# Reading a nanobody interface one mutation at a time

A tyrosine on a strand of the target, a bacterial DUF1376 domain-containing protein, sits within reach of several residues of our starting nanobody's CDR2. Around it lie exposed backbone groups and arginine-bearing helices. Nothing here is measured in a lab: structures and outcomes alike are computed.

Target sequence: MAKTPHIDIWMPLLIGDFRRDTYDMSPECGWMYLQLLIALWQNDGQISSAEDDLANICRATRAQWDRNKMKLSRLFYVGQGFWMHNGVREQLERAKRVSEARRVAGKISSEKRWGKKPDLRVIK

Starting nanobody: QVQLQESGGGLVQAGGSLRLSCAASGSTFSDYNMGWYRQAPGKQRELVAVINDRGTDYADSVKGRFTISRDNAKNTVYLQMDSLRPEDTAVYYCNAVPYSSPSQQYWGQGTQVTVSS

Folding the sequences together gives this model.
């Protein structure tokens, strides 16, 4: 599992997508949605589909989970015991590509500087 | 309580196409997360495609070749499979997960797809 840089510090949030997906939510439900997105971001795009685990991720009582779970569950995909989110998966993949490109560019720049030694024999 | 029946499998040559159907019956019910999975001999069952009221998603191995869709009036989900390869050979299963009970899963009996070289 490739490590995404800054995964514990920040997460990209597409404002238009977030507003569209939460337009009919209570503030409680919208906050729960944000907690689920953060958990997905930090767990490489997959979290448990067990309802107790999901409620705990949302920092919700079971009653809060029960009243919000229908709106929340329609925004996620479920496969083989995991919840997934296409938007988070796409952002994780983009973040990994950017991190790898910066690592490669830094290596190339270092190699160019190291490989261009001055020719001391020509100084005479 | 939902009952799922797959159909449309069969033998097809590589490069060919098949369309799978999954008909749902058995309840007046809330919306479901629907999906297609497949299992090749000796392999674990793997996700192929999912559809819900927000949209669709696909396994990387089938993106651009497979299309999931649904017809709410017919209570049926489809998987259009194009540019088939021998490695797509598997039993394909329909799956339903109700929004109201997201820890529950319902499965069909499966339909065999065999892609010859």

Numbering runs sequentially along each chain and follows no antibody scheme. That tyrosine is the target's Tyr77. Every mutation is in the binder, and each variant is compared with the template, the best design so far.

## 1. Position 100

Q: What is the predicted effect of p.Ser100Val on binding?

A: Negative. In CDR3, Ser100 hydrogen-bonds through its backbone to the target's Lys69. Valine keeps that backbone, but its branched side chain may restrict the loop. The variant cannot be placed reliably on the target, so this is only a guess.

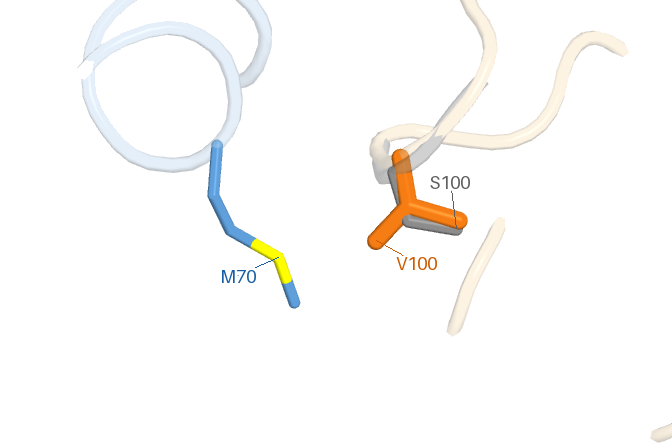
Close-up of p.Ser100Val near the target's Met70, with the old side chain gray, the new one orange and target residues blue. Only one of the repeated predictions is pictured each time, with dashes for its possible hydrogen bonds; the description keeps to bonds found in a majority of the models.

## 2. Positions 33 and 100

Q: Is the p.Asn33Leu + p.Ser100Gln variant predicted to bind more strongly?

A: No, it appears to bind more weakly. Asn33, in CDR1, hydrogen-bonds to the backbone of the target's Phe76, which leucine's side chain cannot do. Glutamine adds bulk at 100. The modelled pose is uncertain, and neither mutation can be singled out.

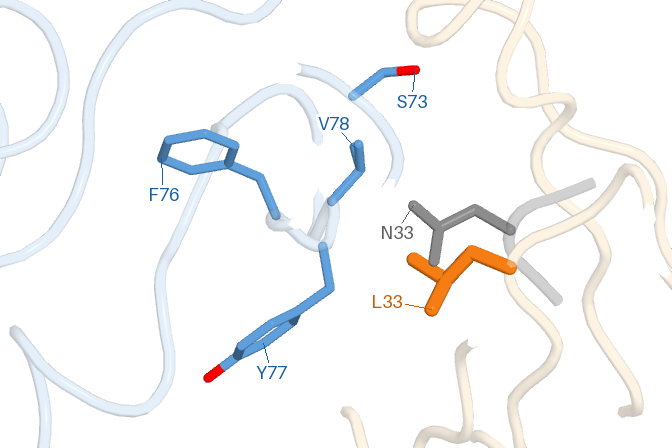
Close-up of p.Asn33Leu with the target's Ser73, Phe76, Tyr77 and Val78.

## 3. Position 57

Q: If we make p.Asp57Tyr, do we lose predicted affinity?

A: No, we gain it. Asp57, in CDR2, touches the target's Tyr77 and Asn86 and forms a salt bridge with Arg89. Tyrosine gives up the bridge but lies against Tyr77, Met84 and Arg89. A broad ring probably covers this patch better than a small carboxylate.

Nearby, the binder's Thr56 gains a backbone hydrogen bond to the target's Asn86, and framework Tyr37 switches its bond from the target's Val78 backbone to that of Gln80. This variant becomes the template.

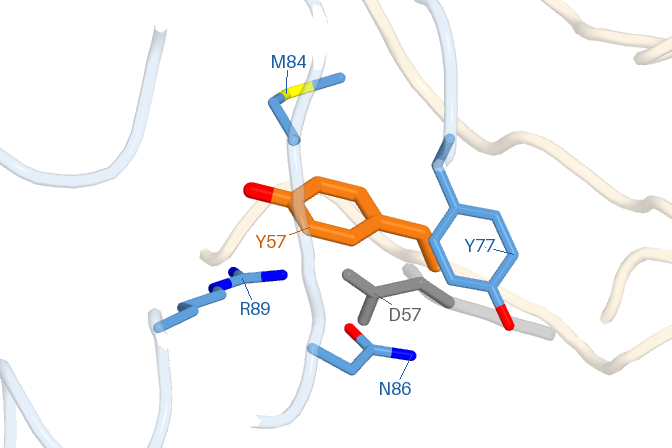
Close-up of p.Asp57Tyr with the target's Tyr77, Met84, Asn86 and Arg89.

## 4. Position 99

Q: Is p.Tyr99Phe expected to be a stronger or weaker binder than the template?

A: Neither; it is about on par. Tyr99, in CDR3, rests against the target's Ser73 and Arg74, with a backbone hydrogen bond to Ser73. Phenylalanine keeps all this and also touches Met70, suggesting that the hydroxyl is dispensable. The template keeps tyrosine.

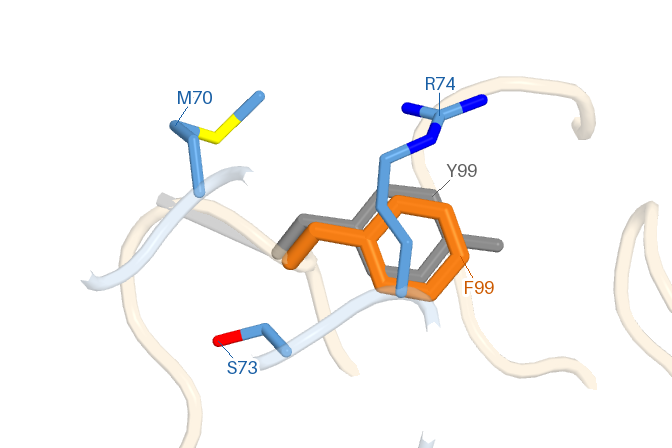
Close-up of p.Tyr99Phe with the target's Met70, Ser73 and Arg74.

## 5. Position 54

Q: Do the predictions say to avoid p.Arg54Tyr?

A: Not necessarily; it is neutral. Arg54, in CDR2, forms a salt bridge with the target's Asp21 and touches Leu75. Tyrosine still reaches Leu75 and hydrogen-bonds to Asp21 and Arg20. One polar arrangement seems to stand in for the other, and Arg54 stays.

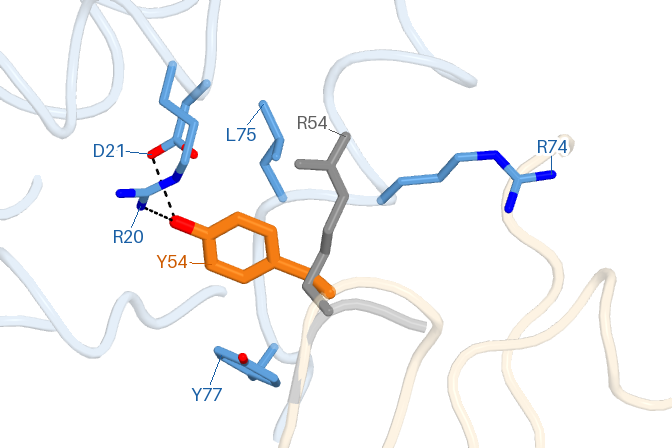
Close-up of p.Arg54Tyr with the target's Arg20, Asp21 and Leu75.

## 6. Positions 52 and 102

Q: What is the predicted effect of p.Asn52Glu + p.Pro102Gly?

A: Strongly negative. Asn52, in CDR2, hydrogen-bonds to the target's Phe76 backbone and leans on Tyr77. Pro102, in CDR3, sits against the target's Glu51 and Trp83. Glutamate cannot donate a hydrogen bond as an amide does, and glycine removes a rigid ring. Either could be responsible, and there is no dependable pose to inspect.

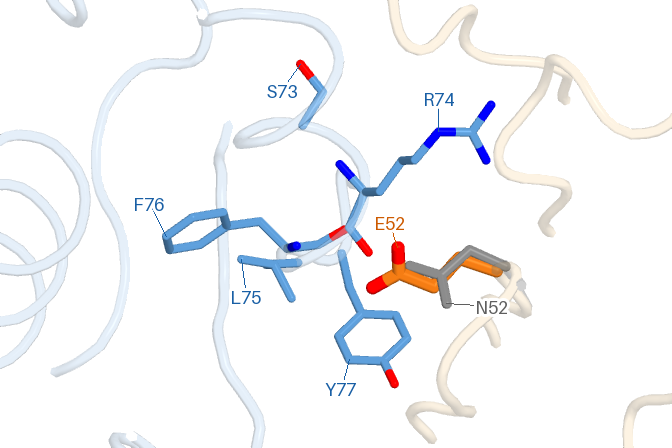
Close-up of p.Asn52Glu, with the variant laid onto the earlier design's pose, beside the target's Arg74, Phe76 and Tyr77.

## 7. Position 33

Q: Is the p.Asn33Arg variant predicted to bind more strongly?

A: No, it appears to bind far more weakly. The template's Asn33 bonds to the target's Phe76 backbone and touches Val78. A long, charged arginine may not fit against this strand, although the pose is too uncertain to show it.

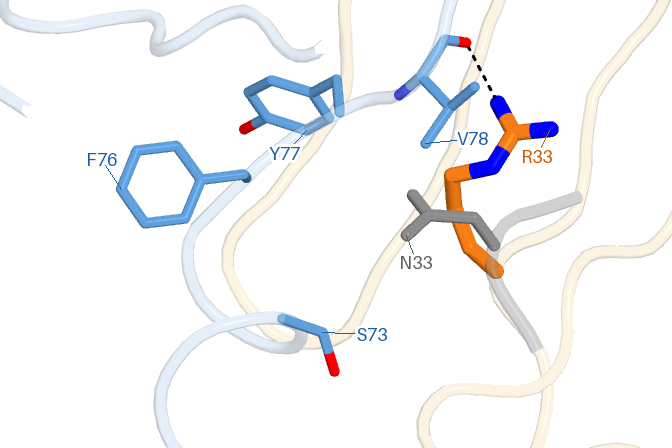
Close-up of p.Asn33Arg with the target's Phe76, Tyr77 and Val78.

## 8. Position 57

Q: If we make p.Tyr57Thr, do we lose predicted affinity?

A: Yes, it falls. Threonine touches the target's Tyr77 and Asn86 but no longer reaches Met84 or Arg89. The backbone bond from the binder's Thr56 to the target's Asn86 also disappears. This partly reverses variant 3 and supports the idea that the ring's coverage matters.

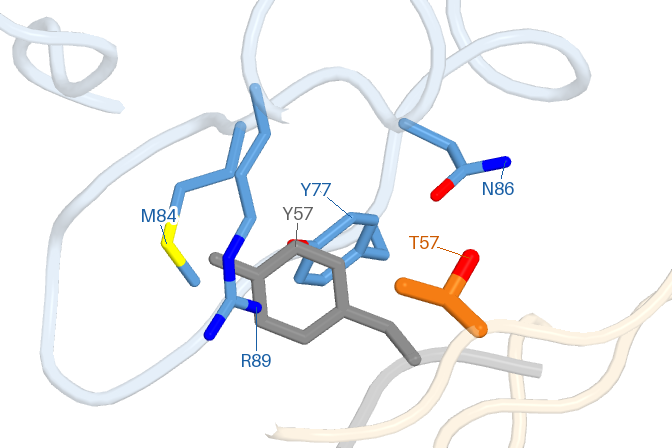
Close-up of p.Tyr57Thr with the target's Tyr77, Met84, Asn86 and Arg89.

## 9. Position 56

Q: Is p.Thr56Gly expected to be a stronger or weaker binder than the template?

A: Stronger. Thr56, in CDR2, hydrogen-bonds through its backbone to the target's Tyr77 and Asn86. Glycine keeps only the bond to Asn86, but the binder's Asn52 gains bonds to the target's Tyr77 and the Arg74 backbone. Glycine's flexibility may let the loop settle more closely. The new template carries Gly56 and Tyr57.

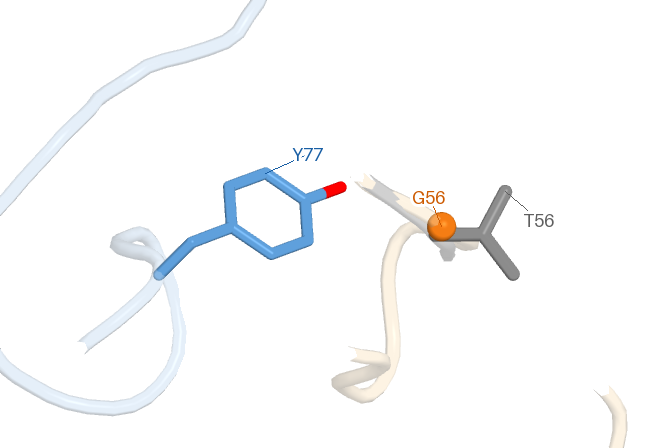
Close-up of p.Thr56Gly beside the target's Tyr77.

## 10. Position 99

Q: On this template, do the predictions say to avoid p.Tyr99Phe?

A: Not necessarily; it is neutral again. Phenylalanine preserves the backbone bond to the target's Ser73 and the contact with Ser73 and Arg74, though this time it loses touch with Met70. Neither the hydroxyl nor that contact seems decisive. Tyr99 stays.

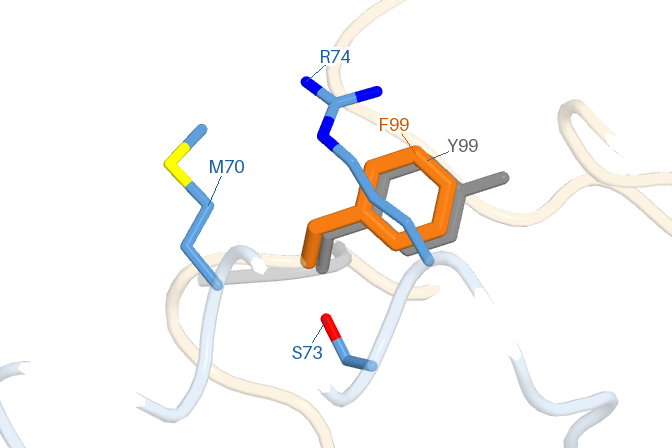
Close-up of p.Tyr99Phe with the target's Met70, Ser73 and Arg74.

## 11. Position 54

Q: What is the predicted effect of p.Arg54Pro?

A: Negative. The salt bridge to the target's Asp21 is lost, and proline only grazes Arg74 and Tyr77. Since tyrosine is tolerated here, charge itself seems unnecessary. Proline probably suffers from offering Asp21 no polar partner, from constraining the loop, or both.

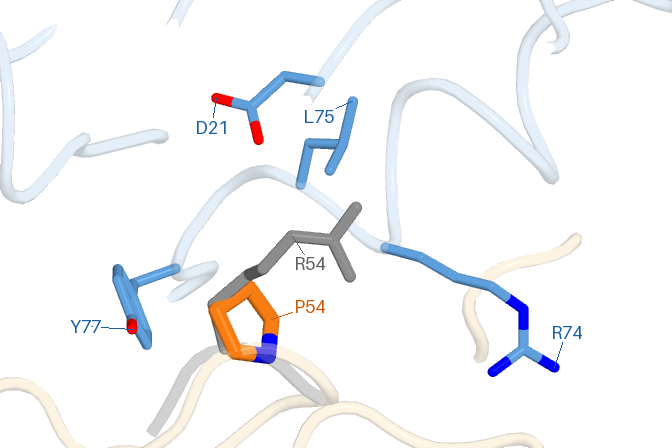
Close-up of p.Arg54Pro with the target's Asp21, Arg74, Leu75 and Tyr77.

## 12. Positions 33 and 55

Q: Is the p.Asn33Gln + p.Gly55Ser variant predicted to bind more strongly?

A: Yes, far more strongly. The longer amide of Gln33 bonds to the target's Val78 backbone instead of Phe76, and lies against Tyr77 as well as Val78. In CDR2, Ser55 keeps glycine's backbone bond to the target's Tyr77, while its hydroxyl adds bonds to Tyr77 and Asn86.

Both changes plausibly tighten the hold around Tyr77, but their shares cannot be separated. Both join the template.

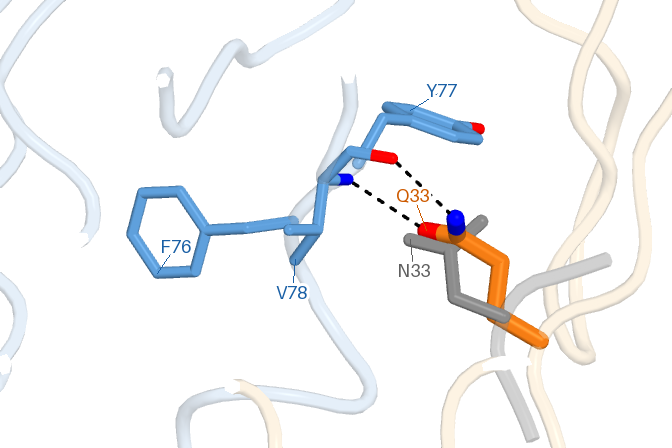
Close-up of p.Asn33Gln with the target's Phe76, Tyr77 and Val78.

## 13. Positions 57 and 100

Q: If we make p.Tyr57Arg + p.Ser100Ala, do we lose predicted affinity?

A: Yes, it falls sharply. Arg57 covers the same target residues as tyrosine and bonds to Asn86, but brings positive charge close to Arg89. The binder's Asn52 and Ser55 lose their bonds to the target's Tyr77 and Asn86, respectively. Ala100 rests on the target's Met70, which serine only brushes. Repulsion is a plausible cause, but this pair does not isolate it.

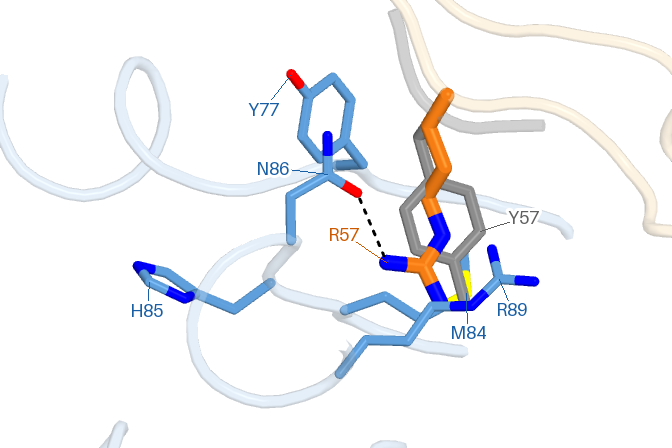
Close-up of p.Tyr57Arg with the target's Tyr77, Met84, Asn86 and Arg89.

## 14. Positions 33 and 102

Q: Is p.Gln33Val + p.Pro102Asp expected to be a stronger or weaker binder than the template?

A: Much weaker. Val33 still touches the target's Val78 but loses the hydrogen bond to its backbone and the contact with Tyr77. Asp102 gives up proline's fit against the target's Ser73 and Trp83 and puts negative charge near Glu51. Either change could account for the drop.

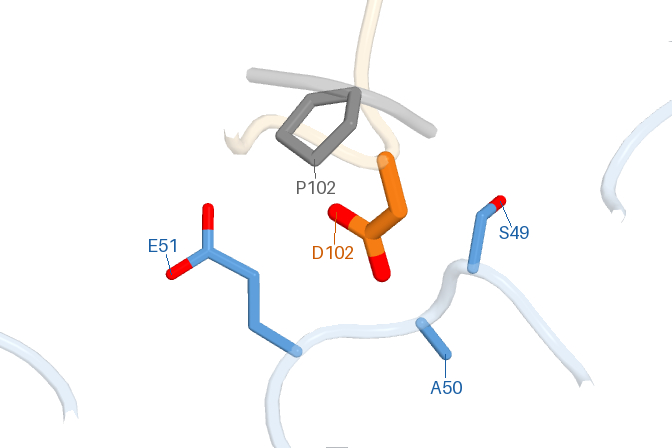
Close-up of p.Pro102Asp, with the old binder laid onto the new pose, beside the target's Ser49, Ala50 and Glu51.

## 15. Positions 57 and 103

Q: Do the predictions say to avoid p.Tyr57Arg + p.Ser103Arg?

A: Yes, modelled binding drops steeply. Arg57 again sits near the like charge of the target's Arg89. In CDR3, Ser103 hydrogen-bonds to the target's Glu51, whereas Arg103 finds no lasting contact despite its complementary charge. The framework's bonds to the target's Gln80 also go. Suspicion of Arg57 grows, though it again has company.

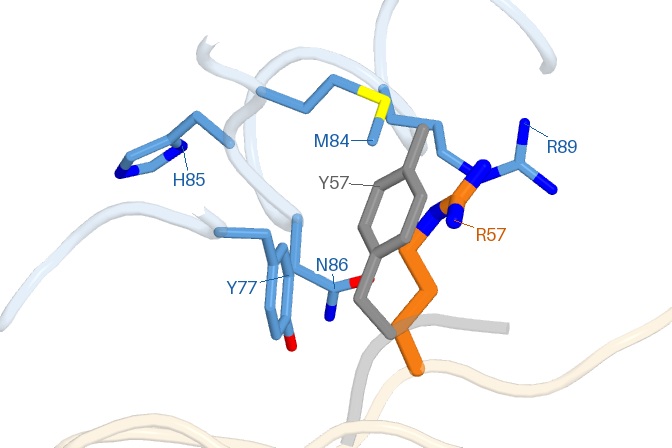
Close-up of p.Tyr57Arg with the target's Tyr77, Met84 and Arg89.

## 16. Positions 53 and 100

Q: What is the predicted effect of p.Asp53Glu + p.Ser100Ala?

A: Neutral. Asp53, in CDR2, forms a salt bridge with the target's Arg74, which glutamate only skims. Ala100 again meets the target's Met70. Both may be harmless, or they may offset each other. Alanine's tolerance here points toward Arg57 as the problem in variant 13. Neither mutation is kept.

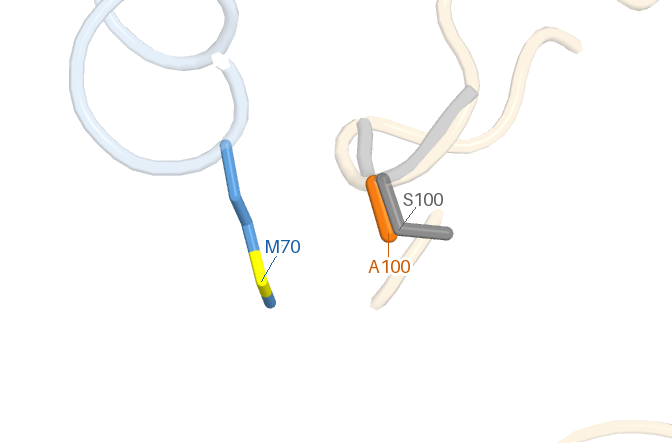
Close-up of p.Ser100Ala beside the target's Met70.

## 17. Positions 53 and 57

Q: Is the p.Asp53Asn + p.Tyr57Ala variant predicted to bind more strongly?

A: No, it appears to bind more weakly. Uncharged Asn53 loses the salt bridge to the target's Arg74, and the binder's Asp31 loses its bridge to that arginine too. Ala57 touches only the target's Tyr77, giving up Met84 and Arg89. The result echoes Thr57, although both mutations may contribute.

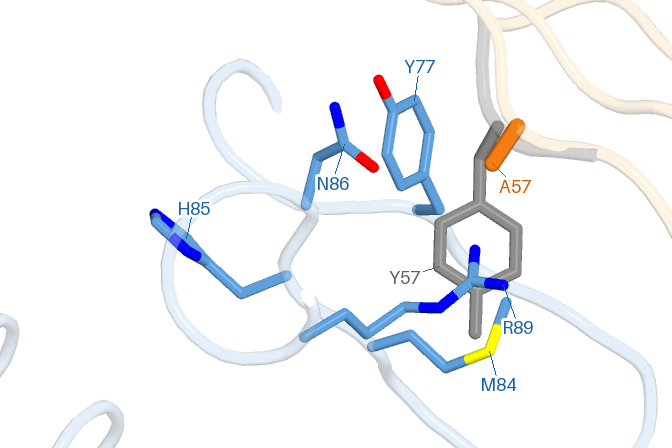
Close-up of p.Tyr57Ala with the target's Tyr77, Met84 and Arg89.

## 18. Position 99

Q: If we make p.Tyr99Asp, do we lose predicted affinity?

A: Yes, by a wide margin. Aspartate keeps the backbone bond to the target's Ser73, touches Met70 and even forms a salt bridge with Arg74. However, it no longer lies against Ser73, and the binder's Asn52 and Ser55 lose bonds to the target's Tyr77 and Asn86, respectively. Given phenylalanine's tolerance, the ring probably provides a fit that a charge pair cannot replace.

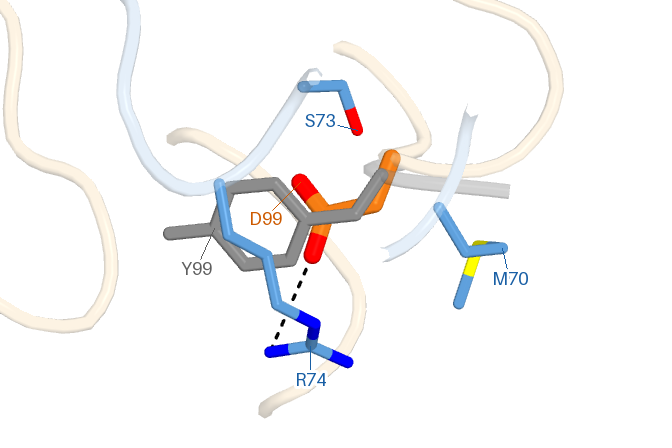
Close-up of p.Tyr99Asp with the target's Met70, Ser73 and Arg74.

## The resulting design

The best design is variant 12, carrying p.Asn33Gln + p.Gly55Ser + p.Thr56Gly + p.Asp57Tyr. Its interface is modelled with confidence, and it is predicted to bind far better than the starting nanobody.

Final sequence: QVQLQESGGGLVQAGGSLRLSCAASGSTFSDYQMGWYRQAPGKQRELVAVINDRSGYYADSVKGRFTISRDNAKNTVYLQMDSLRPEDTAVYYCNAVPYSSPSQQYWGQGTQVTVSS

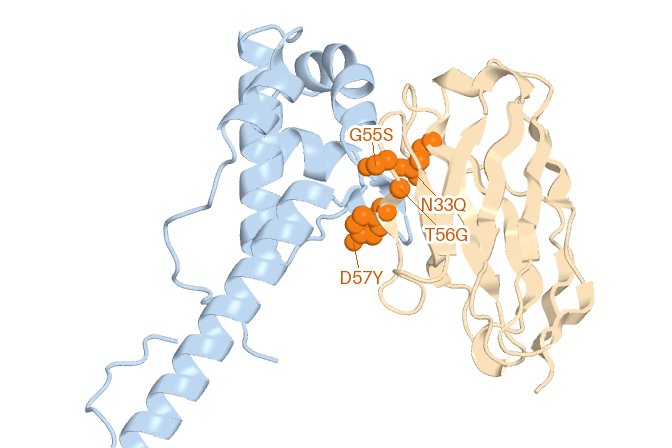
The whole final complex, with the target pale blue, the binder pale orange and the side chains that differ from the start as orange spheres.

## What this target wants

The predictions favor a close polar fit around the target's Tyr77 and the neighboring backbone. In the binder, that means amides at 33 and 52, serine at 55 and glycine at 56, with Gln33 and Ser55 supported only as a pair.

They also favor aromatic rings on either side: tyrosine at binder position 57, across the target's Tyr77, Met84 and Arg89, and tyrosine or phenylalanine at 99, against the target's Ser73 and Arg74. Position 54 accepts arginine or tyrosine, both of which reach the target's Asp21. The binder's Asn52, Pro102 and Ser103 seem worth keeping, though each is changed only in combination.

Taken singly, the mutations to avoid are arginine at 33, proline at 54, threonine at 57, aspartate at 99 and valine at 100. Paired mutations also caution against placing like charges near the target's Arg89 or Glu51. At both 57 and 99, the predictions prefer a well-seated ring to an aspartate that makes a salt bridge.